Target, the CBM6 domain of a putative beta-glucuronidase from Formosa agariphila: VDISAEEGVLTGAAKPSREAHRFKGSGFVDFKGGEGSITWYQENDGEPGDYSIRFRYMHNNHGKLHPMKLYVNDEYVRTIEFEPTGGWEKEWKFVPTIIVLQSGANNIKLETTGESGPFIDELFID

Starting antibody Fv: VH: QVQLVQSGAEVKKPGASVKVSCKAFGYTFTDYGMHWVRQAPGQGLEWVGWIDRNGSRTRYAQKFQGRVTMTRDTSISTAYMELSRLRSDDTAVYYCARFNGDEYLLFDSWGQGTMVTVSS VL: DIQMTQSPSSVSASVGDRVTIACQASQYIYLYLNWYQQRPGKAPQLLIYKASTLQSGVPSRFSGSGSGTDFTLTINSLQPEDFATYYCQQMSDLTTTFGGGTKLEIK

Co-folded model of the target and the binder:
């Protein structure tokens, strides 16, 4: 399952953008050097438990990791760091992780923590 | 304090099945999934599969698909791995390992291993 | 499946030596690379997680580095208890995989 970031609930400086290439769907989320968050609302038709996920992202801020706090169903899980991908135009990469989902409604949030965020295009849930 | 205690060594003939148990101590069993890893004599570690924290989901390595079944009994905090249609190259030490996904993604506790010997 | 290529497969070294073990993933795994130490006849034990973080109780002569696909375990000033087999593991998804192992033997 893939879910567009710009179709989630955005807070703060997080805004939809189309000013890059090879994004999926209608755009991606740009944090514009500020603080904010993206929340995906996802209906899990499967069983509760551990799920492999990936975030599709891009940035080329040399020396920066743009850490973002990951919350699942309003509980902090871990902080995700986003290594530079080598460009700002088409150099999308995936950062993987594993989260716990419940059956039915879930919310999954990435929130900036002092260094803004990269471009975020998609959340993939395996 | 976390401890995984496995059942004893097994000697089996080709074509038989084996069921290895892994009893958990020192934590809330349903908060963590369990992986199974085997090691043939003199060889490296090989992932067999995984069972989720509540027992509802499993994933098996492709080479074991159709021959392995992983279950768990939460009333006695015990995970099981059953391997059927055994052959001589299934001879290995089988480990259970607790998957910890709380802060980081790792195996933080391993059972002592169960030697399964398959010989004619 | 993510393949983990570990090298060398064995190394002979003396107490006091520095040893470096390499691990390469077939695809991007970020920092979800763990190192385990296994003594003969024993279960593996977690040594390093998240590429470079030492598990509690692990001596500072052990260090890990790398990100993405290329990772390194370094043991500075080998001690007698360090002669064991070392495995890397990717844990970027639930279908985890291990490197082939590196047996560290006394010279």

The site consists of target strands around Gly49 to Ser52, Arg78 to Ile80 and Lys93 to Val100, with adjoining loops. It combines the nonpolar Val95, Pro96 and Ile98 with the acidic Glu47, Asp50, Glu81 and Glu83. At the start, CDR-H2 lies along Asp50, CDR-H3 and CDR-L3 meet over Ile98, and CDR-L1 reaches Glu81, Glu83 and Pro96.

Antibody residues are marked VH or VL, and unmarked residues are the target's. Numbering runs sequentially along each chain and follows no antibody scheme. All structures and outcomes here are computed, with nothing measured in the lab. Each design is compared with the template, the best design up to that point.

The first design combines VH G101P and VH D102G; relative to the starting template, predicted binding improves. VH Pro101 keeps the glycine's backbone hydrogen bond to Arg78, and VH Gly102 adds another where the aspartate only grazed Val77 and Arg78. A rigid proline beside a flexible glycine may help CDR-H3 present its backbone to the target. Both mutations enter the template.

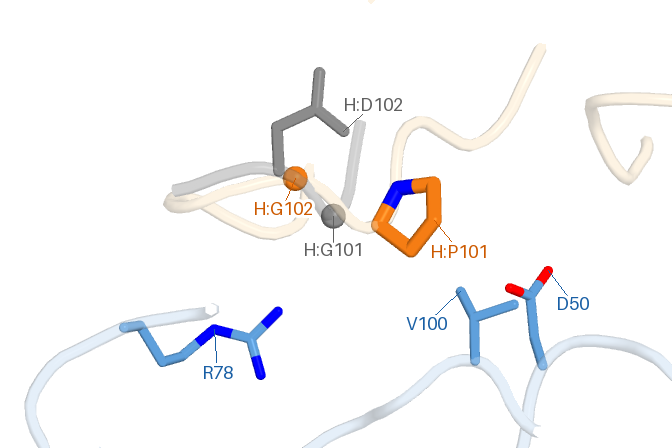
VH G101P and VH D102G, with old side chains in gray, new ones in orange, and target Asp50, Arg78 and Val100 in blue. The close-ups each come from a single predicted structure, whose polar contacts are dashed; the description keeps to bonds found in a majority of the models.

The binder with VH E103Q is predicted to roughly match the template. The glutamate only brushes Tyr76, Val77 and Arg78, and the glutamine is just as peripheral, so the charge seems to matter little in this pose. The mutation is not kept.

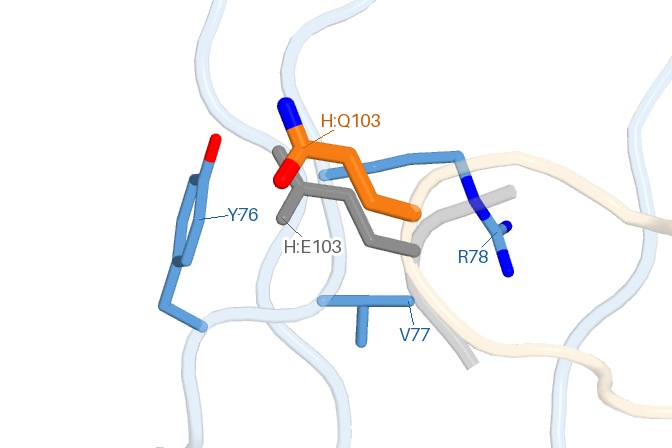
VH E103Q beside target Tyr76, Val77 and Arg78.

The model says VH R53K with VL Y32L greatly weakens the interface. VH Lys53 preserves the salt bridge to Asp50 and the contact with Val100, but leaves Gly49. VL Leu32 rests on Pro96, giving up the tyrosine's packing and hydrogen bond at Thr97, and VL Tyr28 lets go of Glu83 and Pro96. Either mutation could be responsible, and both are dropped.

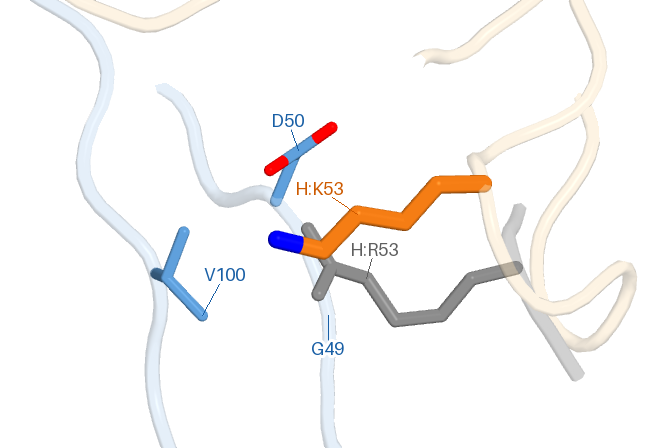
VH R53K with target Gly49, Asp50 and Val100.

Next come VH R57V and VL Y30V; predicted binding deteriorates sharply. In the template, VH Arg57 hydrogen-bonds to the Asp50 backbone and lies against Tyr51, while VL Tyr30 bonds to the Glu81 backbone and covers Val95 and Pro96. Valine is short and has no polar group to make such bonds, but the model cannot place this design reliably, so its contacts are unknown. The template stands.

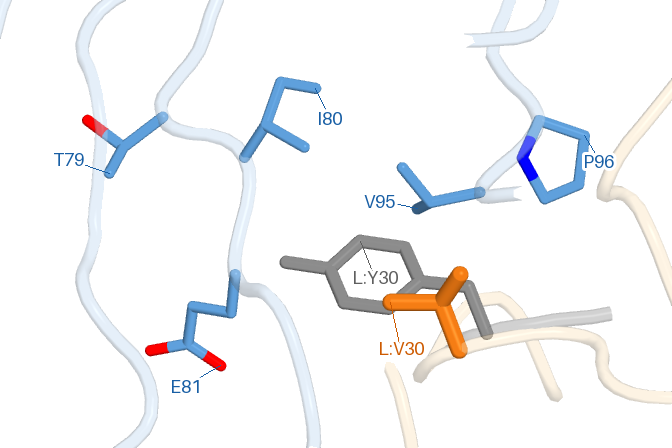
VL Y30V among target Thr79, Ile80, Glu81, Val95 and Pro96.

The binder with VH G33H and VL I29V is expected to fall far short of the template. The original residues make only glancing contact, with Asp50 and Pro96 respectively, and the design has no dependable pose. There may be no room for a histidine at VH 33, though the contacts do not settle this. Neither mutation is kept.

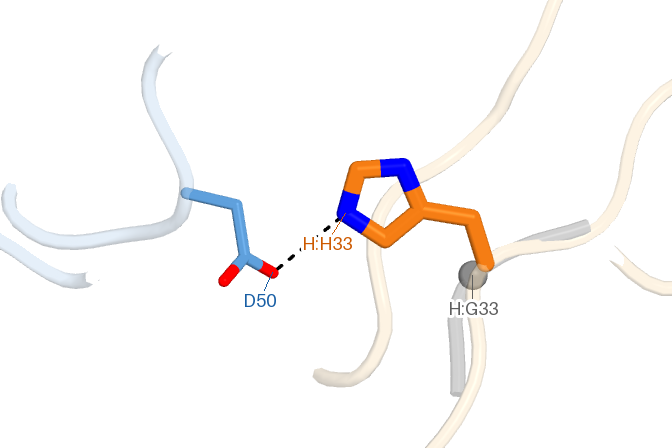
VH G33H near target Asp50, with the template laid onto the new pose.

In the model, VH S56R with VL L94H weakens the interface severely. VH Arg56 adds a salt bridge to Glu47, which the serine simply rested against. VL His94 still meets Asp50, Tyr51 and Ile98, but bonds to Ser52 through its side chain where the leucine used its backbone, and VH Arg53 comes off Gly49 and Val100. A polar ring may suit this spot poorly, or the new arginine may disturb CDR-H2. The pair is set aside.

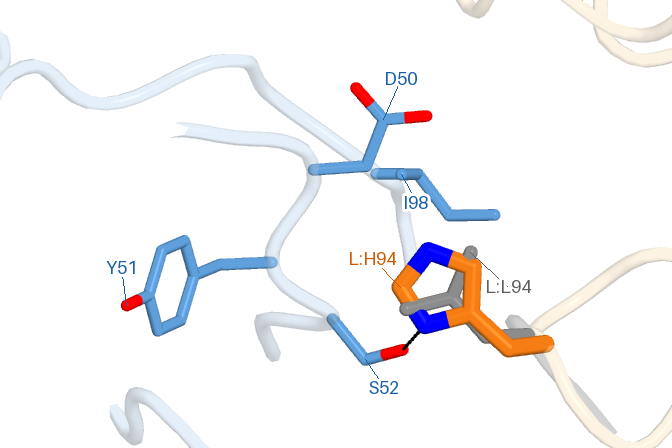
VL L94H against target Asp50, Tyr51, Ser52 and Ile98.

For VH W50E with VH L105W, computed binding deteriorates steeply. VH Trp50 sits at the edge of Asp50, and VH Leu105 presses on Ile98. No trustworthy pose emerges; repulsion between the glutamate and Asp50, or crowding by the new tryptophan at Ile98, could explain that. The template is unchanged.

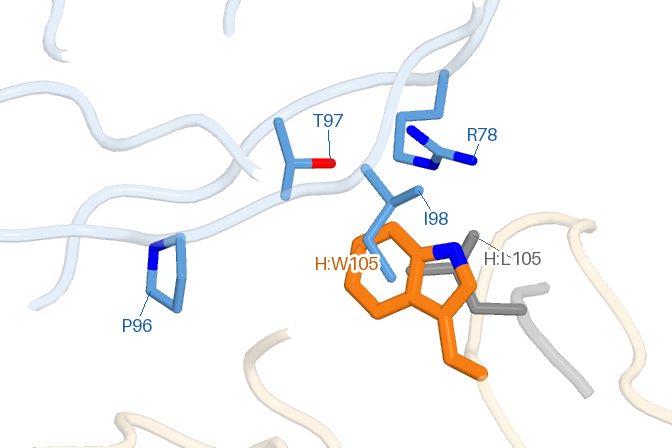
VH L105W with target Arg78, Pro96, Thr97 and Ile98.

The binder with VL Y28W and VL L31R is predicted to be about level with the template. VL Tyr28 hydrogen-bonds to Glu83 and touches Phe94 and Pro96, whereas the tryptophan lies against Glu83 and Lys93 and bonds to the Phe94 backbone. Either residue at VL 31 only skims Glu81. Elsewhere, VH Arg59 gains a salt bridge to Asp126 and VH Leu105 leaves Ile98. The exchanges appear to cancel, and neither mutation is adopted.

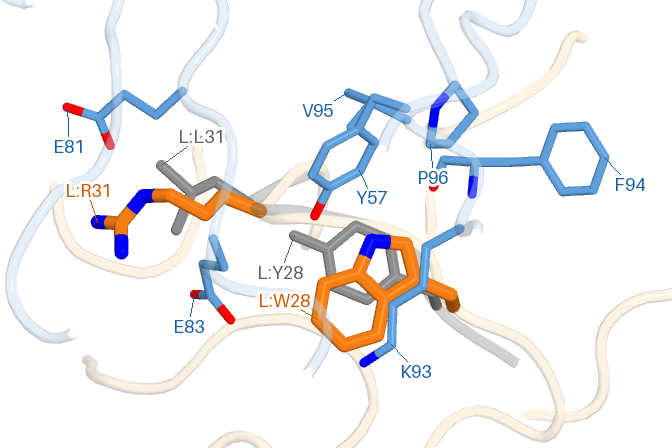
VL Y28W and VL L31R near target Glu81, Glu83, Lys93, Phe94 and Pro96.

The model has VL Y28L with VL L94N weakening the interface drastically. VL Leu28 loses the tyrosine's hydrogen bond and packing, and hardly reaches the target. VL Asn94 keeps the backbone bond to Ser52 and adds a bond to the Asp50 backbone, but forfeits the leucine's packing against Asp50, Tyr51 and Ile98. Lost nonpolar contact at either position is a plausible cause. Both mutations are dropped.

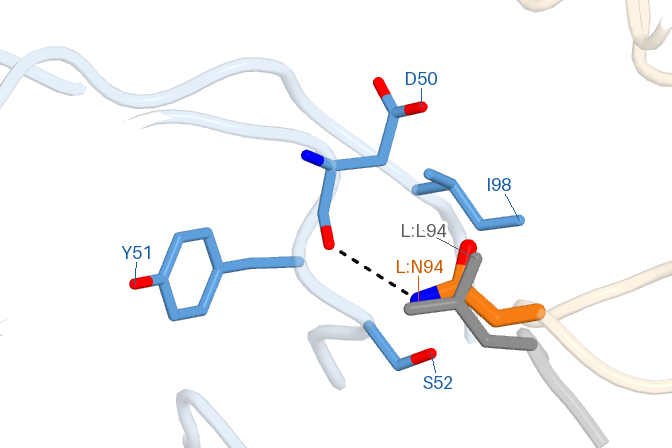
VL L94N beside target Asp50, Tyr51, Ser52 and Ile98.

With VL Y32E and VL M91Y, predicted binding deteriorates. VL Glu32, like the earlier leucine, touches Pro96 and loses the tyrosine's hold on Thr97. VL Met91 is marginally in reach of Ile98, and its replacement makes no consistent contact. Losing the ring at VL 32 or adding bulk at VL 91 could be the cost. The template stays.

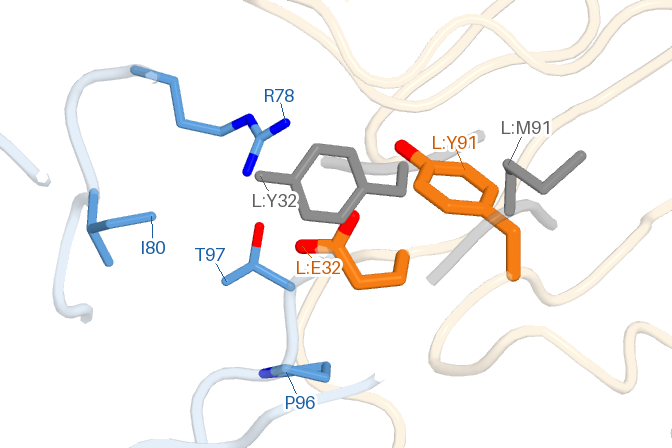
VL Y32E and VL M91Y with target Arg78, Ile80, Pro96 and Thr97.

The binder with VH S56K and VL S92F is predicted to underperform the template. The larger residues meet the same partners as the serines, Glu47 and Pro96 respectively, and the lysine forms no salt bridge. Among other shifts, VH Gly102 loses its bond to Arg78 and VL Tyr28 leaves Pro96, suggesting that the added bulk unsettles the fit. Neither mutation goes forward.

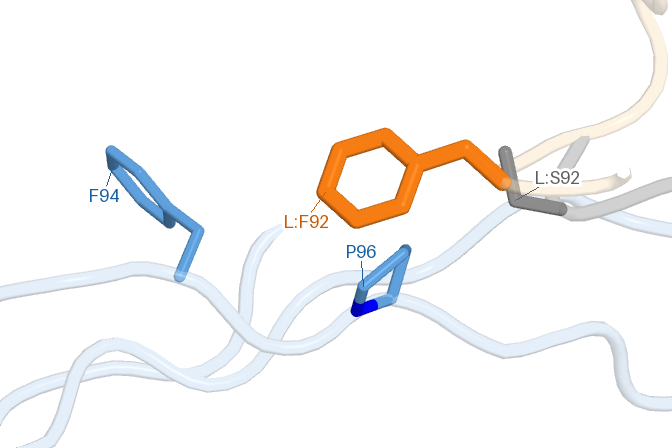
VL S92F near target Phe94 and Pro96.

The model says VL Y30D strengthens the interface. The aspartate keeps the contact with Glu81 and the bond to its backbone, but gives up Val95 and Pro96 and puts like charges close together. Its neighbors rearrange: VL Tyr28 trades Glu83 and Pro96 for the Glu81 backbone, VL Tyr32 reaches Arg78 while losing its bond to Thr97, and VL Asp93 bonds to Ser52. The aspartate's own contacts do not explain the gain, which may come from this resettling. VL Y30D joins the template.

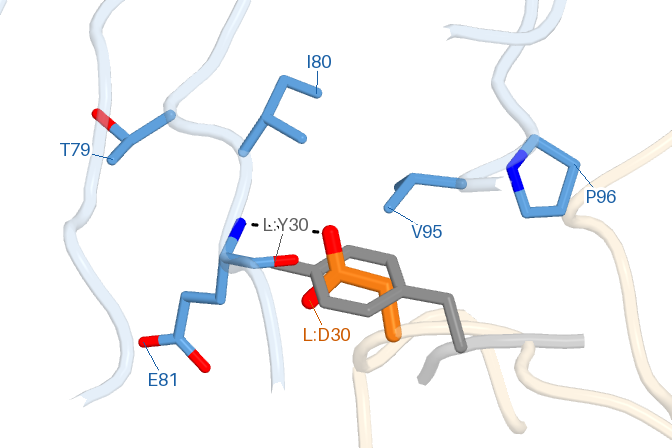
VL Y30D among target Thr79, Ile80, Glu81, Val95 and Pro96.

For VH E103Q with VL T95S, predicted binding slips slightly. VH 103 stays on the fringe of Tyr76, Val77 and Arg78, and neither residue at VL 95 holds a target contact. VH Arg53 leaves Val100 while other contacts form, so the small decline has no clear cause. The pair is not kept.

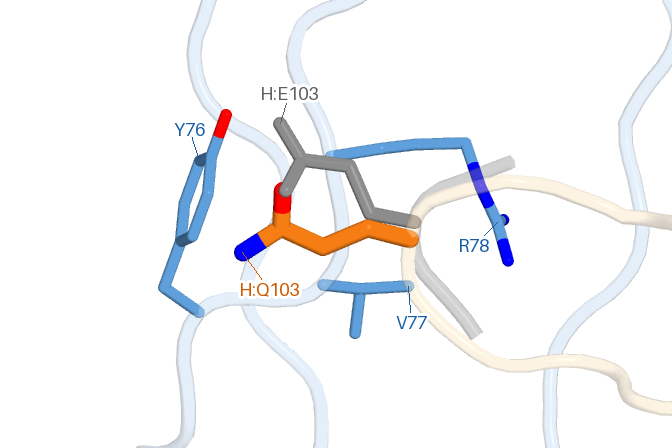
VH E103Q alongside target Tyr76, Val77 and Arg78.

The binder with VH R57S and VL L94Y is expected to trail the template by a wide margin. VH Arg57 and VL Leu94 both hold Asp50 and Tyr51, with the arginine also on Glu47 and the leucine on Ser52 and Ile98. Serine may be too short or tyrosine too large, but the resulting pose is too uncertain to interpret. The template stands.

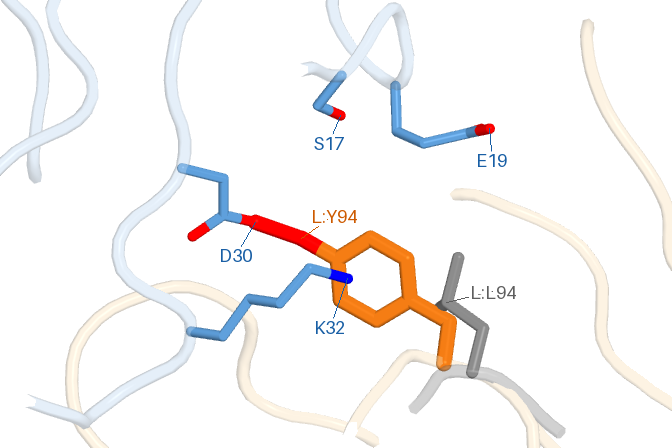
VL L94Y with target Ser17, Glu19, Asp30 and Lys32, the template laid onto the new pose.

In the model, VH E103Q with VL L94T strengthens the interface, and the pose shifts. VL Thr94 gives up the leucine's packing and its bond to Ser52, retaining only a faint touch on Ile98. VH 103, previously peripheral, now sets its glutamine against Ile80 and Val95 and bonds to the Glu81 backbone. VH Trp50, VH Asp52 and VH Arg53 all gain contact with Asp50. Since VH E103Q gives no benefit in earlier designs, the smaller VL 94 may permit a pose in which glutamine is useful, although VL L94T is never tested alone. Both mutations enter the template.

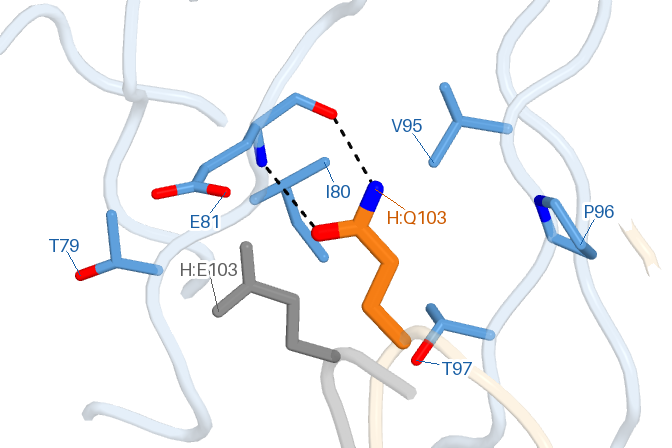
VH E103Q near target Ile80, Glu81, Val95 and Thr97, with the template laid onto the new pose.

With VH Q103R, predicted binding deteriorates sharply. The glutamine fits against Ile80, Val95 and the Glu81 backbone, whereas the arginine design finds no reliable placement. A longer, charged side chain probably cannot occupy this partly nonpolar spot, despite the acids nearby. The glutamine stays.

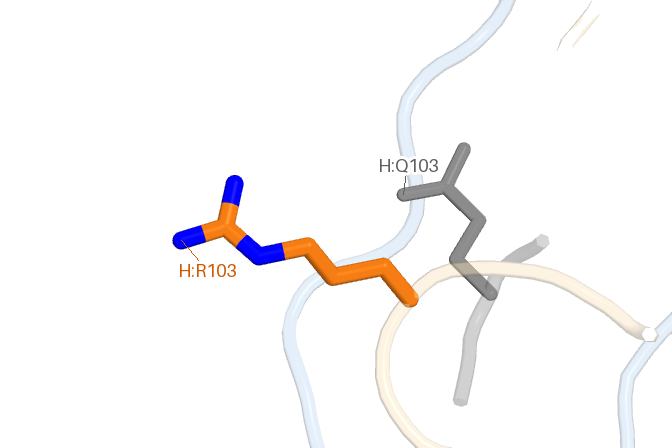
VH Q103R, with the template laid onto the new pose.

The binder with VH R57W is predicted to underperform the template badly. VH Arg57 runs along Gly49 and Tyr51 and bonds to the Asp50 backbone; with tryptophan, no convincing pose remains. A rigid ring presumably cannot reproduce arginine's flexible reach and polar tip, which the earlier valine and serine also lack. The arginine stays.

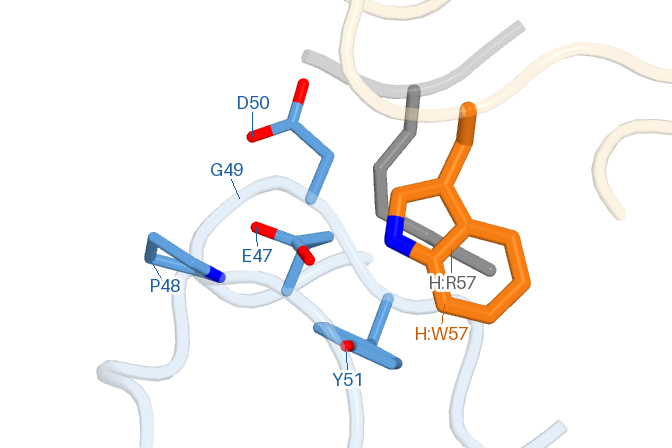
VH R57W beside target Glu47, Pro48, Gly49, Asp50 and Tyr51.

The best design overall carries VH G101P, VH D102G, VH E103Q, VL Y30D and VL L94T. Its predicted binding is far better than that of the start, and its interface is modelled with confidence.

Final design: VH: QVQLVQSGAEVKKPGASVKVSCKAFGYTFTDYGMHWVRQAPGQGLEWVGWIDRNGSRTRYAQKFQGRVTMTRDTSISTAYMELSRLRSDDTAVYYCARFNPGQYLLFDSWGQGTMVTVSS VL: DIQMTQSPSSVSASVGDRVTIACQASQYIDLYLNWYQQRPGKAPQLLIYKASTLQSGVPSRFSGSGSGTDFTLTINSLQPEDFATYYCQQMSDTTTTFGGGTKLEIK

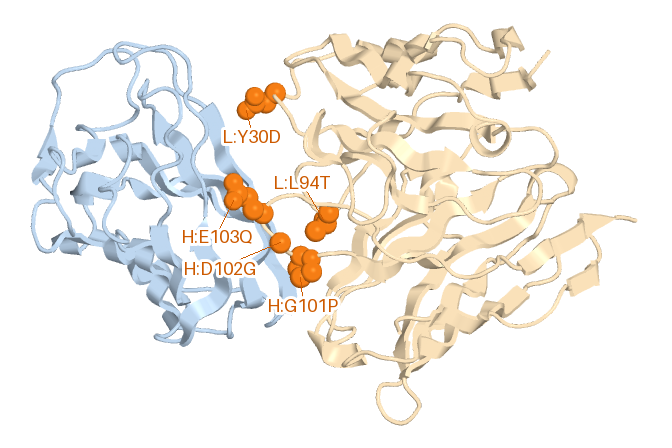
The final complex, with the target in pale blue, the binder in pale orange and side chains that differ from the start as orange spheres.

The predictions favor a binder that grips the Asp50 strand with CDR-H2. Arginine at VH 57 has the firmest support, bonding to the backbone while lying along Gly49 and Tyr51. VH Arg53 supplies the salt bridge to Asp50, with VH Trp50 and VH Asp52 alongside. The nonpolar patch takes nonpolar cover: VH Phe99, VH Pro101 and VH Leu105 on Ile98, and the ring of VL Tyr32 on Pro96.

In CDR-H3, the favored run is proline, glycine and glutamine at VH 101 to 103, which in the final pose hydrogen-bond to Arg78, Thr97 and the Glu81 backbone respectively. The glutamine is favored together with a small threonine at VL 94. Aspartate suits VL 30, where it ends up paired with Lys93, while VL Lys50 pairs with Glu83.

The clearest things to avoid are tryptophan at VH 57 and arginine at VH 103. With less certainty, because these mutations come in pairs, the predictions also disfavor bulk at VH 33, VH 105 and VL 92, an acid at VH 50, replacing VL Tyr32, and histidine, asparagine or tyrosine at VL 94. Acidic as the site is, no design that introduces a basic side chain at VH 56, VH 103 or VL 31 improves predicted binding, so fit and backbone hydrogen bonds appear to count for more than added positive charge.